Nanobody mutations against an MPN domain-containing protein

A phenylalanine on a loop of the MPN domain-containing protein was the landmark of this site, with a helix and several glutamates nearby. The binder was a nanobody. All structures and binding outcomes here came from computation, and none was measured.

Target sequence: MIVLDNDVQKIIVQHAVDTYPDECCGFLYGNEDSNGRRIISLARVVKNAKDGDKGRRFEISPQDYIAAEKYAEEQQLELLGVYHSHPDHPAIPSEHDRAAAQPFFSYLIISVNNKEPGAIRSWRLNDDGQFDEENNHLITM

Starting nanobody: QVQLQESGGGLVQPGGSLRLSCAASGSIFREYPLGWYRQPPGKQREWVATIMLSGRTYYADSVKGRFAISRDNAKNTVYLQMNDLKPEDTAVYYCNAAFSTDGSWGQGTQVTVSS

Residues were numbered sequentially along each chain, not by an antibody scheme. Every mutation was made in the nanobody, and each mutant was compared with the parent, the best design up to that point.

F99→L changed a CDR3 ring that lay against the target's helix residues Y65 and I66 and loop residues Q102, F104 and F105. The modelled interaction got weaker. The mutant had no reliable placement on the target, perhaps because leucine lacked the broad, flat face to span helix and loop.

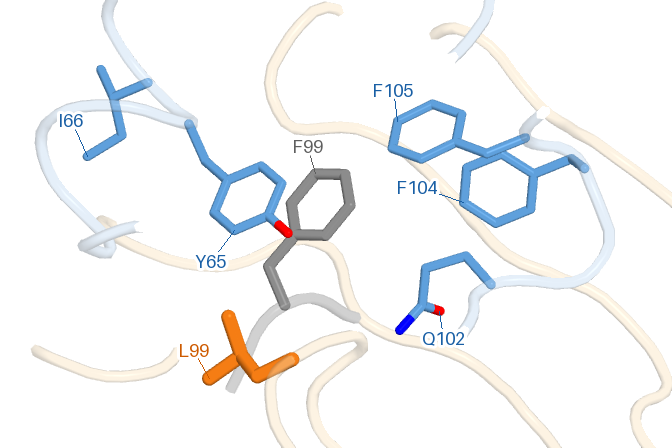
F99→L with target Y65, I66, Q102, F104 and F105, showing the old side chain in gray, the new one in orange and the target in blue. Throughout, dashed lines are the polar contacts of just the one model drawn; only those that persist from model to model count as bonds in the text.

M52→F, in CDR2, replaced a methionine touching target E69 and F104. The result was a predicted gain, and this mutant became the parent. Phenylalanine met the same residues, so the benefit probably came from a stiffer, wider surface against the F104 ring.

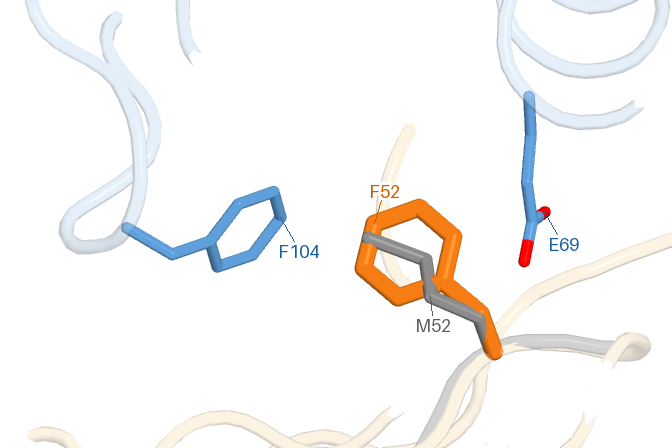
M52→F with target E69 and F104.

R56→V removed a CDR2 arginine that formed a salt bridge with target E78 and a hydrogen bond to the backbone of target L77. The mutant was predicted to bind much more weakly. Valine touched only target E69, and being short and uncharged, it could replace neither polar link, which likely explained the loss.

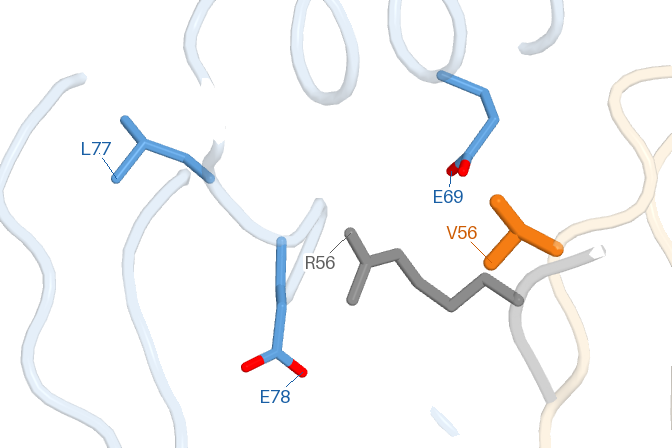
R56→V with target E69, L77 and E78.

F99→Y added a hydroxyl to the CDR3 ring resting on target Y65, Q102, F104 and F105. The modelled interaction got much stronger, and the tyrosine was carried forward. It kept those contacts and hydrogen-bonded to target E69, plausibly anchoring the ring to the helix. Elsewhere, nanobody Y32 met target I66, and framework D61 and S62 gained hydrogen bonds to target D127, while nanobody S54 lost its bond to E69.

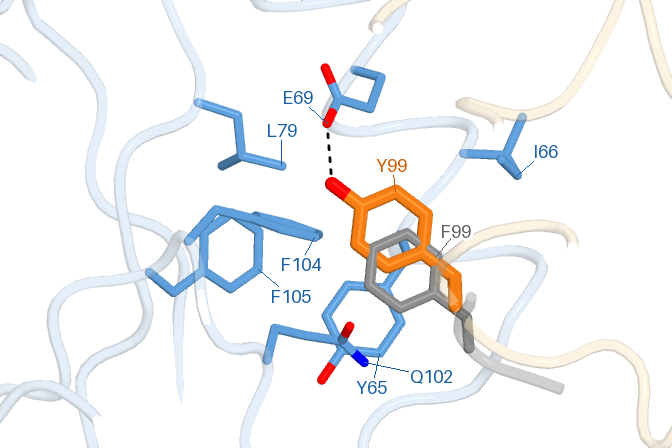
F99→Y with target Y65, I66, E69, L79, Q102, F104 and F105.

Y99→V took away that tyrosine, with its ring contacts and its bond to target E69. A large predicted loss followed. No trustworthy binding arrangement emerged, suggesting that a small hydrophobic side chain could not bridge the space between helix and loop.

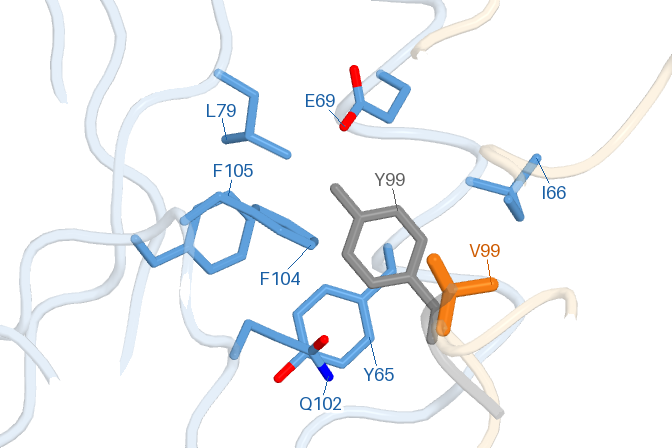
Y99→V overlaid on the parent's pose, with target Y65, I66, E69, L79, Q102, F104 and F105.

Y58→K exchanged a CDR2 tyrosine that leaned on target F104. This mutant was predicted to bind more tightly and took over as the parent. Lysine still touched F104 and added salt bridges to target E32 and E78. Those attractions apparently outweighed having the target's positive R38 close by.

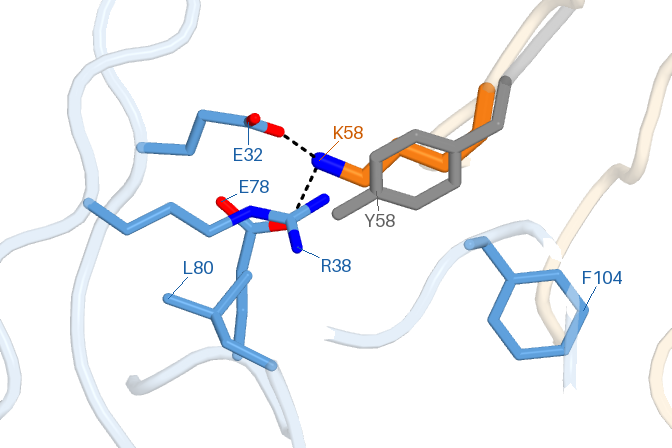
Y58→K with target E32, R38, E78, L80 and F104.

Y99→T put threonine in place of the tyrosine that linked target E69 with the F104 loop. The modelled interaction got far weaker. The complex could not be placed with confidence. Threonine had a hydroxyl too, but presumably held it too close to the backbone to reach E69, and it offered no ring.

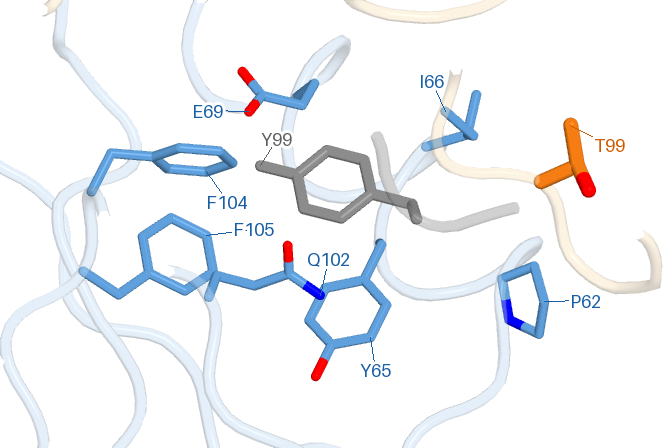
Y99→T overlaid on the parent's pose, with target P62, Y65, I66, E69, Q102, F104 and F105.

Y99→F removed only the hydroxyl that bonded to target E69. The outcome was a predicted loss. Phenylalanine still lay on target Y65, Q102, F104 and F105 and touched I66, but the E69 bond was gone, as was the bond from nanobody S62 to target D127. The hydroxyl therefore seemed to add something beyond the ring's packing.

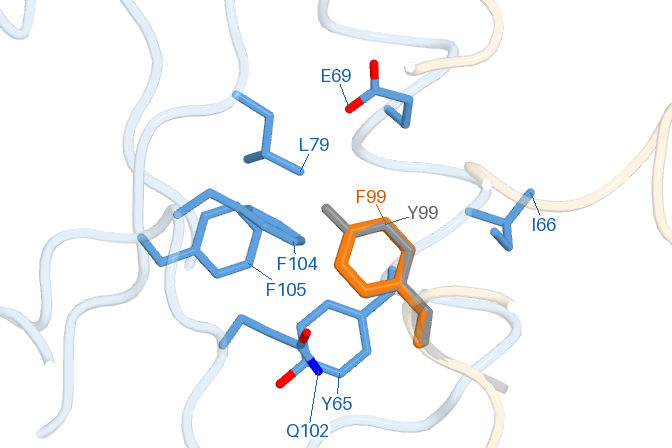
Y99→F with target Y65, I66, E69, L79, Q102, F104 and F105.

Y99→L substituted an aliphatic side chain for the ring that sat on target Y65 and the F104 loop and bonded to E69. Much weaker binding was predicted. Leucine reached target Y65, Q102, F104 and F105 but not E69, and the bond from nanobody S62 to target D127 disappeared. Since phenylalanine had cost less, aromatic shape appeared to matter alongside the hydrogen bond.

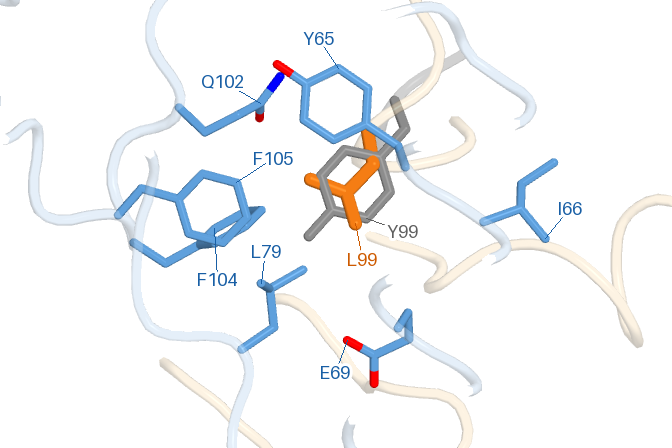
Y99→L with target Y65, I66, E69, L79, Q102, F104 and F105.

F52→Y added a hydroxyl to the CDR2 ring lying against target E69 and F104. The modelled interaction weakened sharply. Tyrosine kept the E69 contact but left F104, as did nanobody W47 and T50, and nanobody K58 lost its salt bridge to target E32. There may have been no room for the hydroxyl without shifting this whole face of the nanobody.

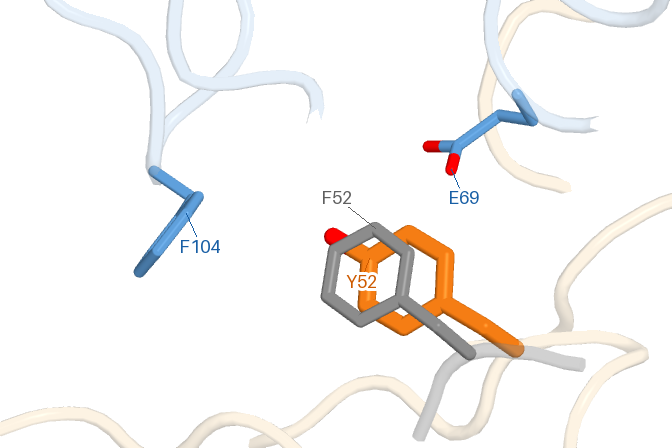
F52→Y with target E69 and F104.

Y99→G stripped off the entire side chain that contacted target Y65, E69, Q102, F104 and F105. This brought a large predicted loss. The mutant found no dependable position on the target, probably because glycine left a gap and made CDR3 more flexible.

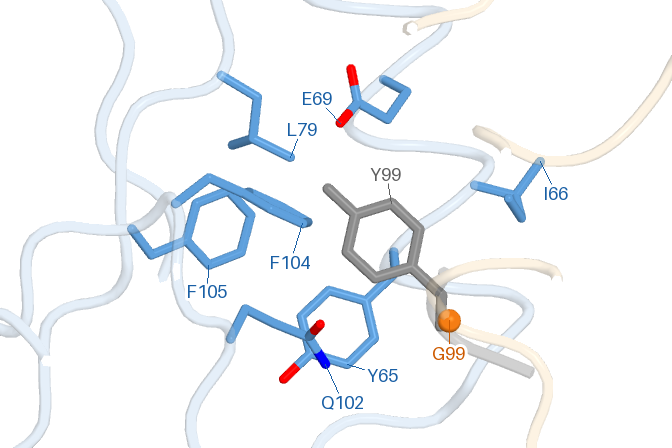
Y99→G overlaid on the parent's pose, with target Y65, I66, E69, L79, Q102, F104 and F105.

Y99→V was tried again, now in the parent carrying K58, where the tyrosine still joined target E69 to the F104 loop. The mutant was predicted to bind far more weakly. Its placement was once more uncertain, so the added CDR2 salt bridges seemed unable to make up for the missing tyrosine.

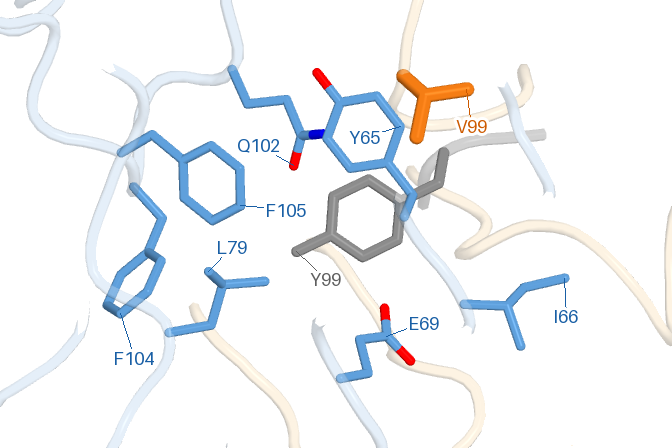
Y99→V with target Y65, I66, E69, L79, Q102, F104 and F105.

F52→S traded the ring on target E69 and F104 for a small polar group. The modelled interaction got much weaker. Serine only grazed target E69 and E73. Nanobody S54 gained a hydrogen bond to E73, but nanobody T50, R56 and K58 lost their packing on F104, packing on E78 and salt bridge to E32, respectively. Nonpolar bulk at position 52 probably kept the rest of CDR2 seated.

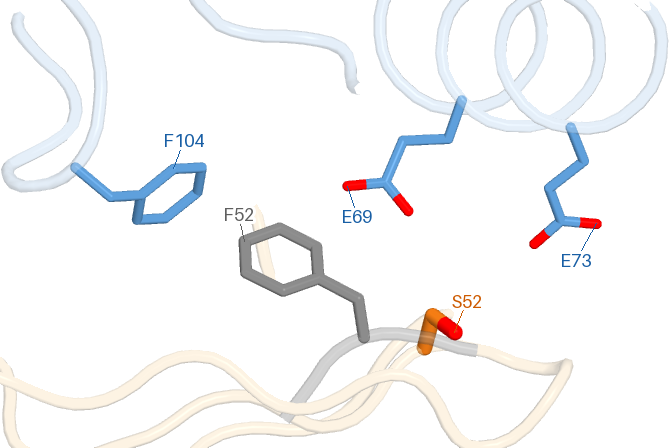
F52→S with target E69, E73 and F104.

K58→N replaced the lysine that paired with target E32 and E78 and touched F104. The predicted loss was large. No convincing pose remained. Asparagine likely lacked both the charge to pair with the glutamates and the hydrocarbon surface that lysine and tyrosine had offered F104.

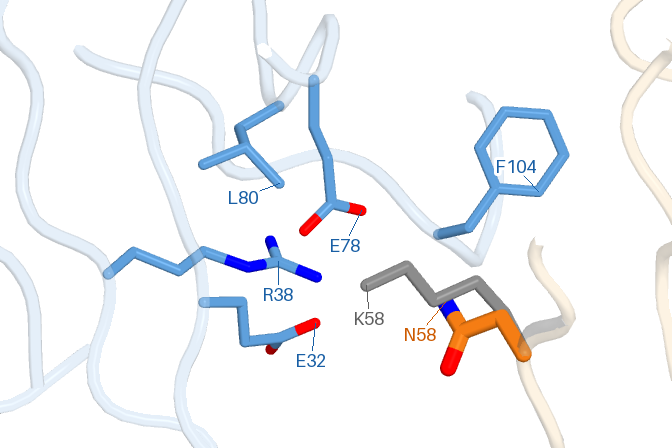
K58→N overlaid on the parent's pose, with target E32, R38, E78, L80 and F104.

P33→R changed a CDR1 proline that only brushed target I66. The mutant was predicted to bind much more weakly. Its position on the target was unresolved, and so light a contact did not explain the loss. Arginine may have crowded the interface, or proline may have held CDR1 in shape.

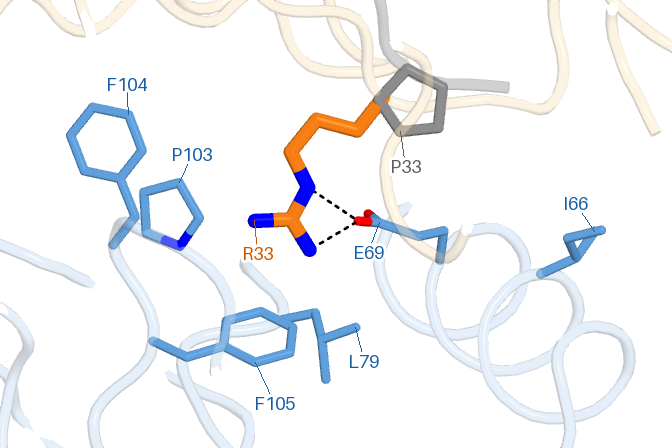
P33→R with target I66, E69, L79, P103, F104 and F105.

E31→L altered a CDR1 glutamate in marginal contact with target I66. Predicted binding was essentially unchanged, and the parent was retained. Leucine stayed just as peripheral, although nanobody S54 picked up a contact with target E73. Position 31 seemed too far out for its chemistry to count.

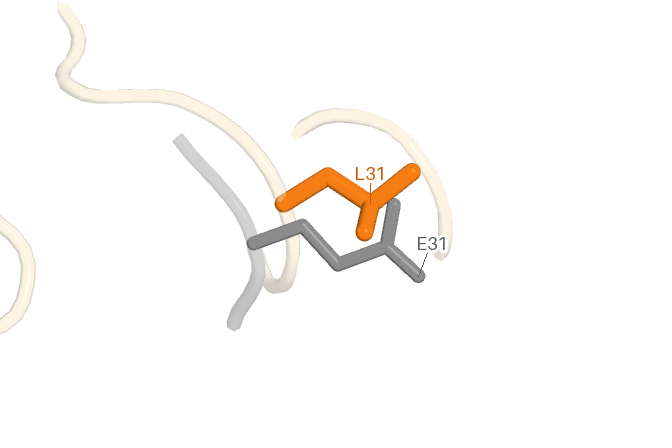
E31→L, with no target residue close enough to be drawn.

T101→I swapped a CDR3 threonine resting on target P62. The modelled interaction stayed about the same, so the mutation was not kept. Isoleucine also rested on P62, suggesting that either branched side chain could make this contact.

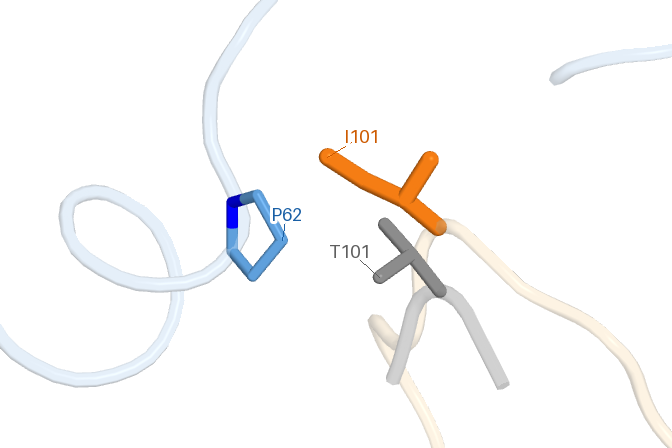
T101→I with target P62.

The best design overall carried M52→F, Y58→K and F99→Y. It had a confidently modelled interface and was predicted to bind much more tightly than the starting nanobody.

Final nanobody: QVQLQESGGGLVQPGGSLRLSCAASGSIFREYPLGWYRQPPGKQREWVATIFLSGRTKYADSVKGRFAISRDNAKNTVYLQMNDLKPEDTAVYYCNAAYSTDGSWGQGTQVTVSS

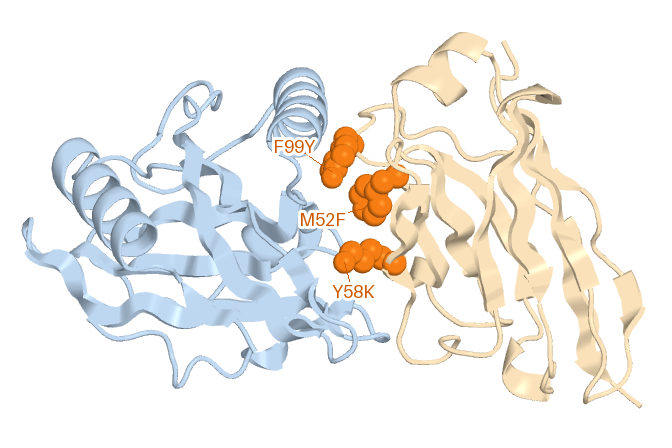
The whole final complex, with the target in pale blue, the nanobody in pale orange and the side chains that differ from the start as orange spheres.

The predictions favored a binder that surrounded target F104, here with nanobody W47, T50, F52, K58, A98 and Y99. Position 99 did best with tyrosine, whose ring lay on the target's Y65 and F104 loop while its hydroxyl reached E69. Phenylalanine was second there, and leucine, valine, threonine and glycine were strongly disfavored. Position 52 instead preferred phenylalanine, with methionine behind it and tyrosine and serine far behind.

Beside this aromatic core, the predictions favored long, positive side chains: arginine at nanobody position 56 for target E78, and lysine at 58 for target E32 and E78. They argued against short, neutral residues at either position, and against replacing nanobody P33 with arginine. Extra hydrophobicity at nanobody positions 31 and 101 brought no predicted benefit.